The target was an archaeal fructose-1,6-bisphosphatase.

Target sequence: MGTVVGVYDAALPASGRDLVAAGYALYGPITTLVVADDAGVSEEVVDRGNGDDGVSRSVVVDDLTLPDEPTVYGFGGRVPDWPAAFREYAREVEDELKLRYGGSMVGDVNQVVTYGGVFAYPALVDAPEGKLRLSFEANPIAYIIEAMGGASSDGSGSILDVEPEGLHDRVPLYIGNGRLIDRLEAALDDG

Starting minibinder sequence: RKVVLVFTFEVYVFDDDGNVRLQINIILDIDGDNVDVEVEVKDNNGDEVSVEVDFYKLKSEDVFEFFFDFFSGFGIDESTGLILYDVVSFLLR

Computed backbone of the complex, before any changes:
Amino acid sequence: MGTVVGVYDAALPASGRDLVAAGYALYGPITTLVVADDAGVSEEVVDRGNGDDGVSRSVVVDDLTLPDEPTVYGFGGRVPDWPAAFREYAREVEDELKLRYGGSMVGDVNQVVTYGGVFAYPALVDAPEGKLRLSFEANPIAYIIEAMGGASSDGSGSILDVEPEGLHDRVPLYIGNGRLIDRLEAALDDG
Amino acid sequence: RKVVLVFTFEVYVFDDDGNVRLQINIILDIDGDNVDVEVEVKDNNGDEVSVEVDFYKLKSEDVFEFFFDFFSGFGIDESTGLILYDVVSFLLR
């Protein structure tokens, strides 16, 4: 269970370049908060305590950046639904990185935030627009990842540059360390 | 000053036949002390998806009480609501 938040300085629909802040909360026995704005990215951990004692917060990192050496990957959708070019990219990545995919978007993104790597909910054969919505999910996530020194993509360029036609537009989402995203875009361009 | 805040909130709810994935999307359009709220509840129950959209007009001082009341209707506990309050307050500072 998780929450993604974006703050736009423009009426929607708007591109992700109009975001001024974004964040996510990953809920569990310990809650992780990641928040990005123009000053940088921070990570906090919230301990709910035992019942009535309330909530305590600890800043874990006040200048969060992606690890230079990526270690994890997580790809959504069913393998039979992946376009051939993405399937080939995925096959290469699985030889290099460790699979960390729980099926929760916020949880799977947080693995990449923590360990470096690549997360995708890709364009699918029968759903080329993907599953995730641009304004509600992709833009805030992309804002956070790019603020951490990573990259985001819709398959051809930064998510933050995508111009929406409607509030509920969907988009394929690929995020992670820049070299992994560059390889992804090159692979998709060939296919 | 006009600010548009978007939330996506994922909840997994289990029924007699399996799990249900509930997705709540909220847009706050903040203009000074006035807040226009659009709430979309998307219920993925098996092969069908139902979507409900509601609109509210609030004052900024009432936003977090609105959130606590709204989310308590889905069984979301008070400590999660306090965390949401902290995140929103930080982002709007």
């Amino acid at each position: 269970m998780g929450t993604v938040v974006g703050v736009y300085d423009a009426a929607l629909p708007a591109s992700g370049r109009d975001l001024v802040a974004a964040g996510y909360a990953l809920y569990g026995p310990i809650t992780t908060l990641v928040v990005a704005d123009d000053a940088g990215v921070s990570e906090e951990v919230v301990d709910r305590g035992n019942g009535d004692d309330g909530v305590s917060r600890s800043v874990v990192v006040d200048d969060l950046t992606l690890p230079d050496e990526p270690t994890v990957y997580g790809f959504g959708g069913r393998v039979p639904d992946w376009p051939a070019a993405f399937r080939e990219y995925a096959r290469e990545v699985e030889d290099e990185l460790k699979l960390r995919y729980g099926g929760s978007m916020v949880g799977d993104v947080n693995q990449v935030v923590t360990y470096g790597g690549v997360f995708a909910y890709p364009a699918l054969v029968d759903a080329p627009e993907g599953k995730l919505r641009l304004s509600f999910e992709a833009n805030p996530i992309a804002y956070i990842i790019e603020a951490m020194g990573g990259a985001s993509s819709d398959g051809s360029g930064s998510i933050l540059d995508v111009e929406p036609e409607g509030l509920h537009d969907r988009v394929p989402l690929y995020i992670g360390n820049g070299r992994l995203i560059d390889r992804l875009e090159a692979a998709l361009d060939d296919g | 000053r006009k600010v548009v805040l978007v939330f996506t909130f994922e909840v997994y709810v289990f029924d007699d036949d399996g799990n249900v994935r509930l997705q709540i999307n909220i847009i706050l359009d903040i203009d000074g002390d006035n807040v226009d709220v659009e709430v979309e509840v998307k219920d993925n129950n098996g092969d069908e998806v139902s979507v409900e959209v509601d609109f509210y007009k609030l004052k900024s001082e009432d936003v977090f009480e609105f959130f606590f009341d709204f989310f308590s209707g889905f069984g979301i506990d008070e400590s999660t609501g306090l965390i949401l309050y902290d995140v929103v307050s930080f982002l709007l500072r």

All structures and outcomes described here were computational predictions, and none was measured experimentally.

Judged against the starting sequence, T80D conferred no appreciable change in predicted binding. In the binder's second helix, T80 had packed against target Y27 and hydrogen-bonded to target R48. Aspartate kept the packing and replaced the hydrogen bond with a salt bridge, apparently an even exchange of polar contacts. The mutation was not retained.

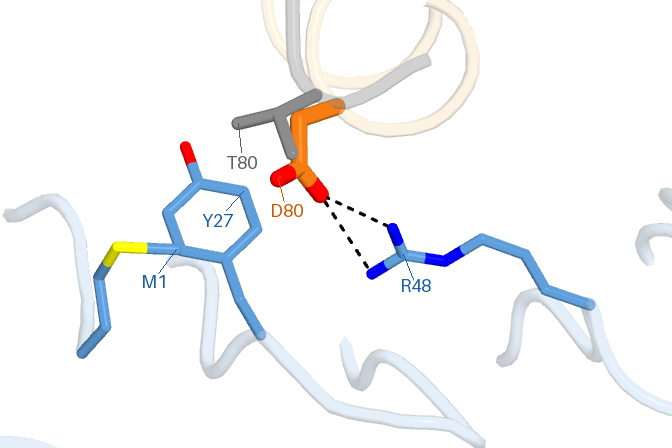
T80D with target M1, Y27 and R48; in all close-ups the old side chain is gray, the new one orange and the target's residues blue. Here and below, any dashes link polar atoms that lie close in one sampled model; some don't hold up in repeat predictions, and the text doesn't count them.

The L5F mutation left predicted affinity essentially unchanged. In the binder's first strand, L5 had rested on target V5, whereas phenylalanine rested on target V7, and binder Y12 gained contact with target G103. One hydrophobic contact seemed to substitute for another, and the parent sequence was kept.

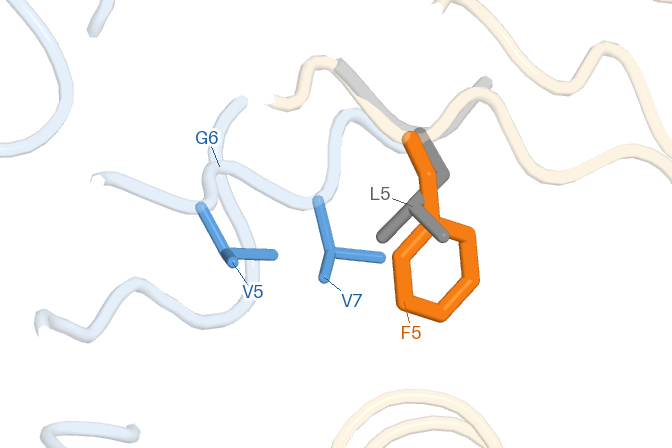
L5F with target V5, G6 and V7.

The variant combining L5H, E38L, E40Q and F90I was predicted to be a severely impaired binder. No reliable binding pose was obtained, so its contacts could not be assessed. In the parent, binder L5 and F90 had packed against target V5 and V35, respectively, binder E40 had formed a salt bridge with target R133, and binder E38 had no stable partner. No single mutation could be blamed, and all were discarded.

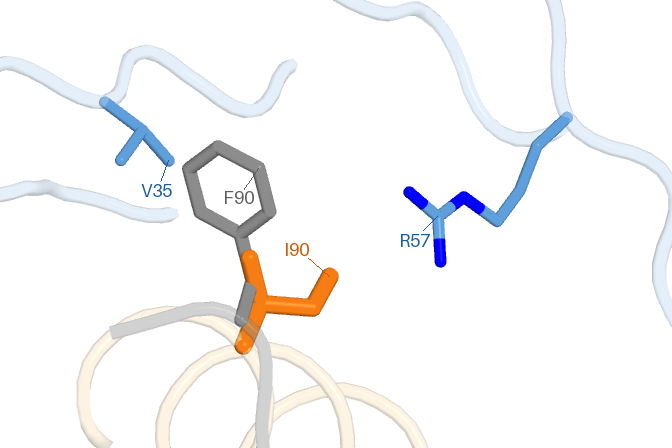
F90I with target V35 and R57, the variant superimposed on the earlier design's pose.

E10Q had little effect on modelled binding. In the loop after the binder's first strand, E10 had made a backbone hydrogen bond with target G2. Glutamine paired with target V4 instead, and also packed against and hydrogen-bonded to target E137, an easier neighbor for a neutral amide than for an acid. Binder I27 gained target L12 while binder L91 lost target V35. These changes appeared to cancel, and the parent stood.

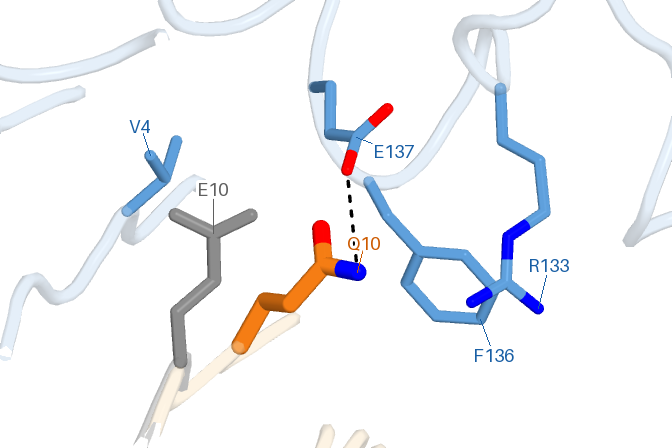
E10Q with target V4, R133, F136 and E137, the old binder superimposed on the new pose.

For L84A, the computed change in binding was negligible. Binder L84, in the second helix, had packed on target T3, while alanine only grazed target T3 and Y27. Binder I83 gained contact with target Y27, and binder T80 lost its hydrogen bond to target R48. A large side chain at position 84 thus seemed dispensable in this pose, but the mutation was not adopted.

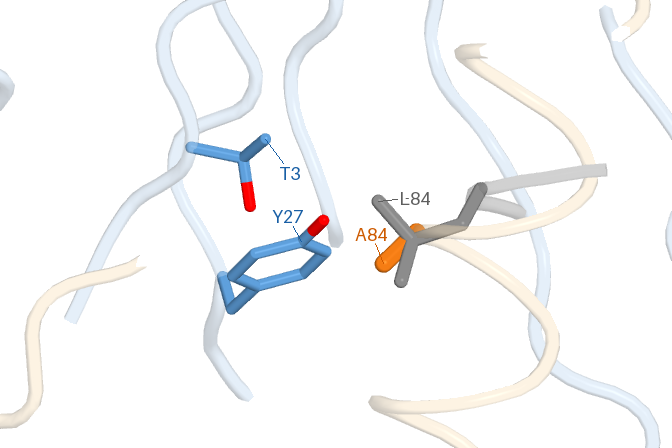
L84A with target T3 and Y27.

Relative to the parent sequence, K2R, F9Q, E10D and I83T together conferred diminished predicted binding. The pose shifted, with binder R2 now pairing with target Y8 and packing on target L12. Binder Q9 kept target M1 but lost Y27, binder D10 lost the backbone bond to target G2, and binder T83 exchanged target L33 and V46 for Y27. Binder N25 also lost target R133 and F136. Reduced hydrophobic packing may have contributed, although no mutation was tested alone. The variant was dropped.

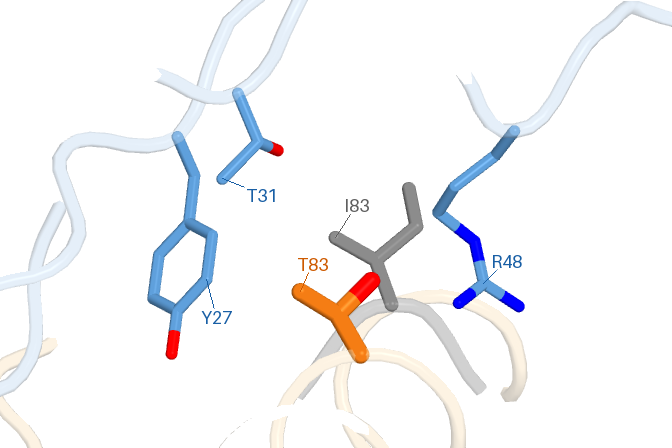
I83T with target Y27, T31 and R48, the old binder superimposed on the new pose.

The F9P mutation raised predicted affinity substantially. Binder F9, just past the first strand, had packed on target M1 and Y27, whereas proline only brushed target G2 and M105. The pose changed, however, and the strand pairing moved by one residue: binder V3, L5 and F7 now made the backbone bonds to target Y8, G6 and V4, in place of binder V4, V6 and T8.

Because side chains alternate along a strand, this turned binder L5 toward target Y8, L12, S135 and F136, and binder F7 toward target R133, F136 and E137. Proline lacks a backbone NH and restricts the chain, so it may have disfavored the old register. The new packing apparently outweighed the lost polar links from binder E40 to target R133 and from binder T80 to target R48. This variant became the parent sequence.

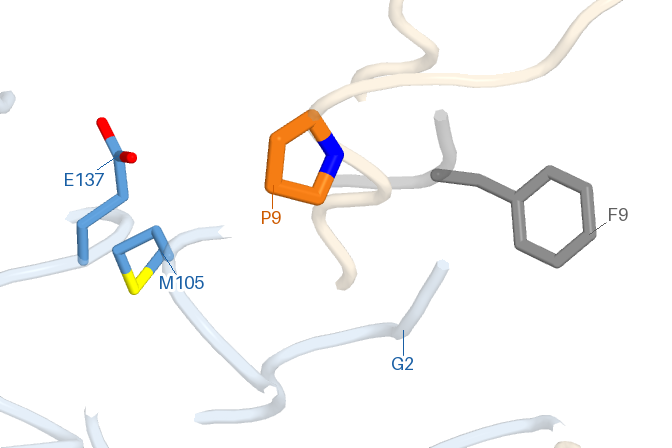
F9P with target G2, M105 and E137, the old binder superimposed on the new pose.

The F90E variant was a poorer binder in the predictions. Near the end of the second helix, binder F90 had packed on target V35 and R57. Glutamate formed a salt bridge with target R57 but gave up the packing and lay close to target E44. Like-charge repulsion and the loss of nonpolar surface probably outweighed the new ion pair, and F90 was kept.

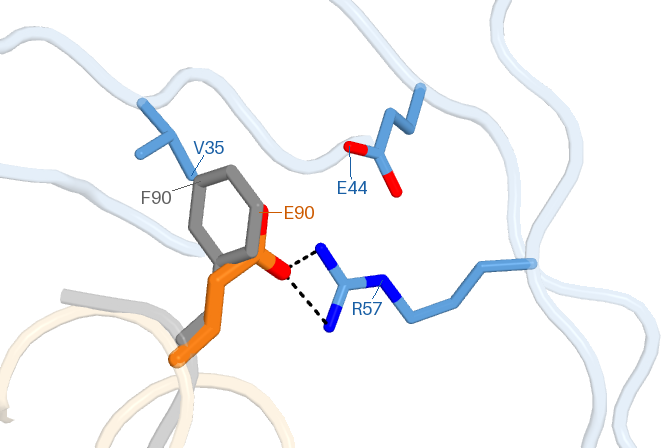
F90E with target V35, E44 and R57.

Together, K2R, F7L, F67V and L84I sharply weakened predicted binding. Binder R2 lost target V7, binder L7 left target R133, F136 and E137 for V5, and binder I84 moved from target T3 to Y27. Binder position 67 had no consistent contact with either residue. The strand reverted to its starting register, with binder V4 and V6 bonded to target Y8 and G6. This reversal plausibly explained the loss, although its trigger was not isolated. The parent was unchanged.

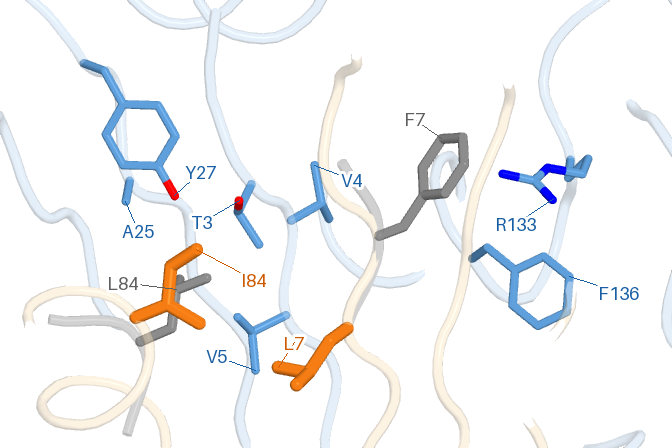
F7L and L84I with target T3, V4, V5, A25, Y27, R133 and F136.

For the combination of L5A, I76V, I83V and L92G, the computed change in binding was a decrease. Binder A5 kept the backbone bond to target G6 and the contact with F136, but no longer reached Y8, L12 or S135. Binder V83 traded target V46 and V55 for L33, while binder positions 76 and 92 had made only marginal contacts to begin with. Underfilling the site around position 5 was a likely, though unproven, cause. None of the mutations was carried forward.

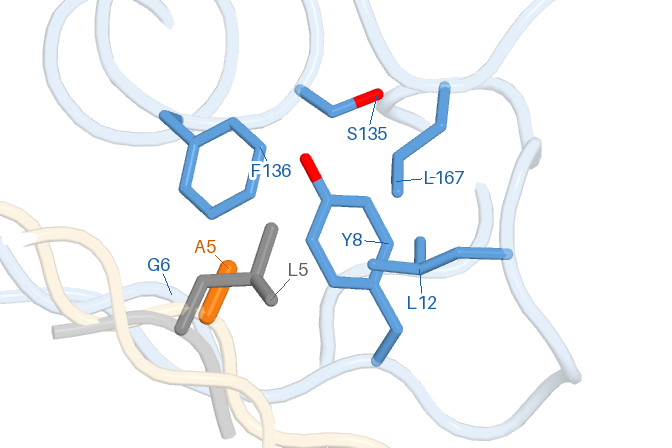
L5A with target G6, Y8, L12, S135, F136 and L167.

Compared with the parent sequence, R1K, V6A, D77E and L84M conferred greatly diminished predicted binding. In the first strand, binder A6 lost the packing that valine had made on target V5, and in the loop before the second helix, binder E77 lost aspartate's salt bridge with target R48. Binder K1 remained peripheral and binder M84 still packed on target T3. The V6A and D77E mutations were therefore the likelier causes, with alanine also being a poorer strand former than valine. The variant was rejected.

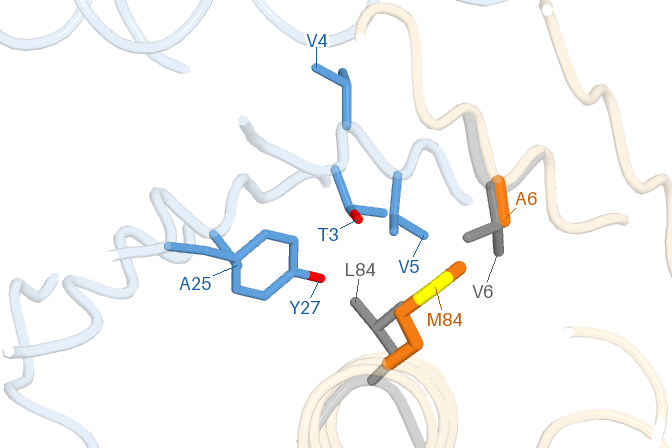
V6A and L84M with target T3, V4, V5, A25 and Y27.

The I83N mutation lowered predicted affinity. From the second helix, binder I83 had packed on target V46 and V55. Asparagine instead lay against target Y27 and T31 and hydrogen-bonded to target T31 and R48. These bonds apparently did not repay the cost of removing an amide from water and abandoning the two valines, so isoleucine was kept.

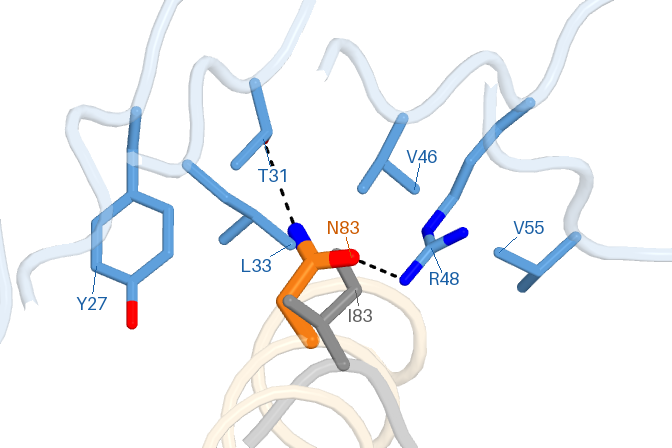
I83N with target Y27, T31, L33, V46, R48 and V55.

The variant carrying T8V, N25D, E38K and V87L was predicted to be an improved binder. In the first strand, binder V8 packed on target T3 where threonine had hydrogen-bonded. In the third strand, binder D25 turned a hydrogen bond with target R133 into a salt bridge and packed on target F136. In the second helix, binder L87 reached target V5 and Y24 instead of L33, while binder position 38 remained without a stable partner.

Charge complementarity and fuller hydrophobic packing could both have helped, despite binder K42 now lying near the like-charged target R133, but their shares were not separable. All four mutations entered the parent sequence.

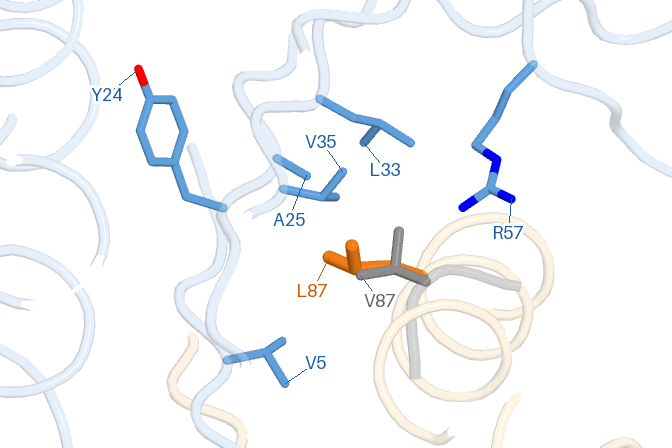
V87L with target V5, Y24, A25, L33, V35 and R57.

V6F greatly weakened modelled binding. Binder V6 had packed on target V5. Phenylalanine lost this contact and made a backbone bond with target V4, previously the partner of binder F7, which in turn lost its packing on target R133, F136 and E137. The ring was probably too bulky for the site and displaced the strand. Valine was retained.

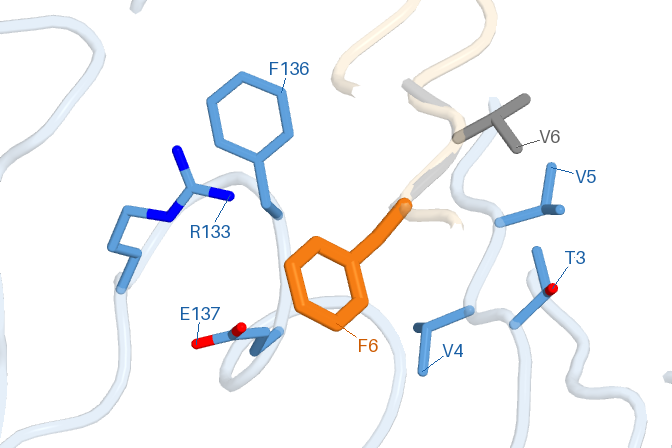
V6F with target T3, V4, V5, R133, F136 and E137.

For L91N, the computed change in binding was a decline. At the end of the second helix, binder L91 had occupied a hydrophobic patch formed by target V5, A21, A22 and V35. Asparagine made only glancing contact with target V7 and V20, and the helix also lost the hydrogen bond from binder S79 to target R48. A polar amide seemed ill suited to this patch, and the mutation was discarded.

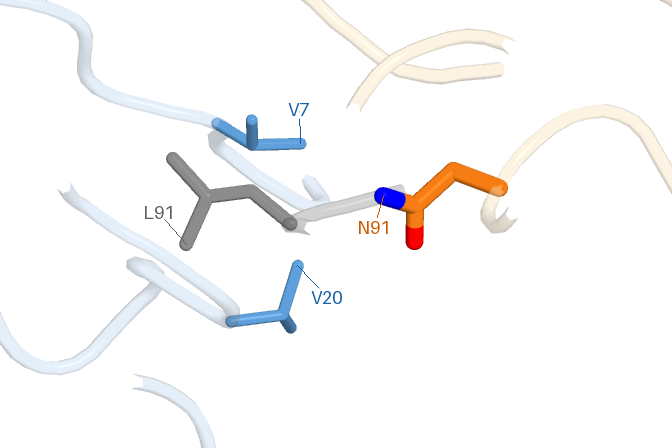
L91N with target V7 and V20, the old binder superimposed on the new pose.

Judged against the parent sequence, L92I conferred no notable change in predicted binding. Both residues packed on target V7, suggesting that this position near the binder's C-terminus was insensitive to side-chain branching. The parent kept its leucine.

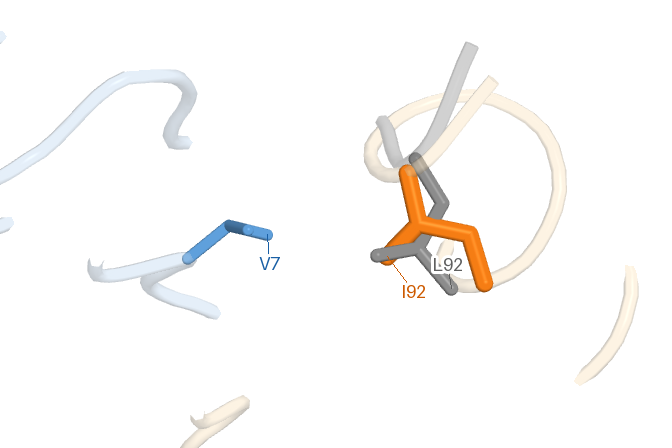
L92I with target V7.

In combination, L5K, D25Y, I83F and D86Q lowered predicted affinity markedly. Binder K5 left its site among target Y8, L12, S135 and F136 for V7, and lost its backbone bond to target G6 as the pose shifted. Binder Y25 packed on target R133 without a salt bridge, binder F83 retained only target Y27, and binder Q86 lost aspartate's salt bridge with target R57 and packing on V55. A charge in a largely nonpolar site and two missing ion pairs were all plausible causes. The variant was not kept.

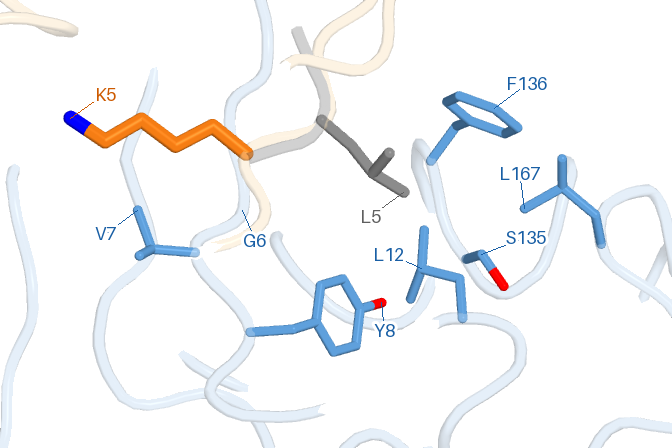
L5K with target G6, V7, Y8, L12, S135, F136 and L167.

The variant with F7L, I27L, I83V and F90L was predicted to be a roughly equivalent binder. Binder L7 kept the backbone bond to target V4 and packing on F136 and E137, showing that leucine here did not necessarily undo the register. Binder L27 lost target F136, binder V83 retained only target Y27, and binder L90 kept target R57 but lost V35. New contacts from binder L87 and L91 to target G23, and a hydrogen bond from binder T80 to target Y27, may have compensated. The parent was retained.

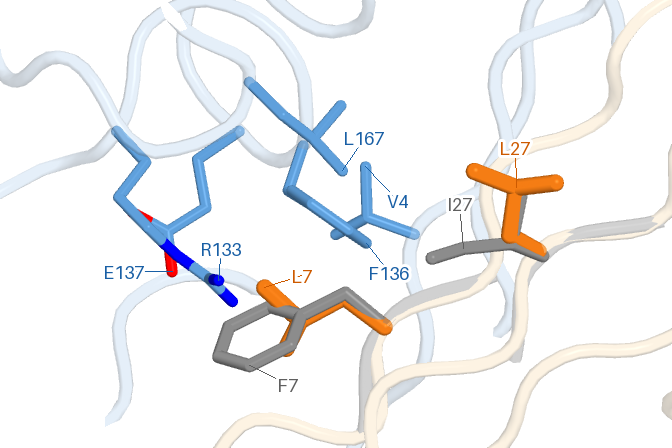
F7L and I27L with target V4, R133, F136, E137 and L167.

The best design overall carried T8V, F9P, N25D, E38K and V87L. It had a confidently modelled interface and was predicted to bind far better than the starting sequence.

Final sequence: RKVVLVFVPEVYVFDDDGNVRLQIDIILDIDGDNVDVKVEVKDNNGDEVSVEVDFYKLKSEDVFEFFFDFFSGFGIDESTGLILYDLVSFLLR

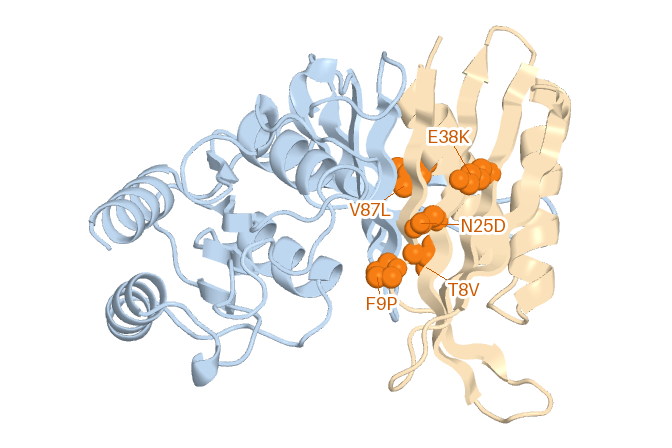
The whole final complex, with the target in pale blue, the binder in pale orange and side chains that differ from the start as orange spheres.

Overall, the predictions favored a binder that extended the target's sheet, pairing binder positions 3, 5 and 7 with target Y8, G6 and V4, a register obtained with proline at position 9. In this arrangement they favored leucine at binder position 5 against target Y8, L12 and F136, a compact valine at position 6 against target V5, and phenylalanine or leucine at position 7.

Along the second helix, the predictions favored hydrophobic side chains: isoleucine at binder position 83, phenylalanine or leucine at 90, and leucine at 91 and possibly 87, covering target V5, A22, V35 and V46. Aspartates at binder positions 25, 77 and 86 complemented target R133, R48 and R57, although none was tested alone. The changes to avoid were bulk at binder position 6, polar or charged residues at 83, 90 and 91, probably small or charged residues at 5, and anything that displaced the strand, even when it brought a new hydrogen bond.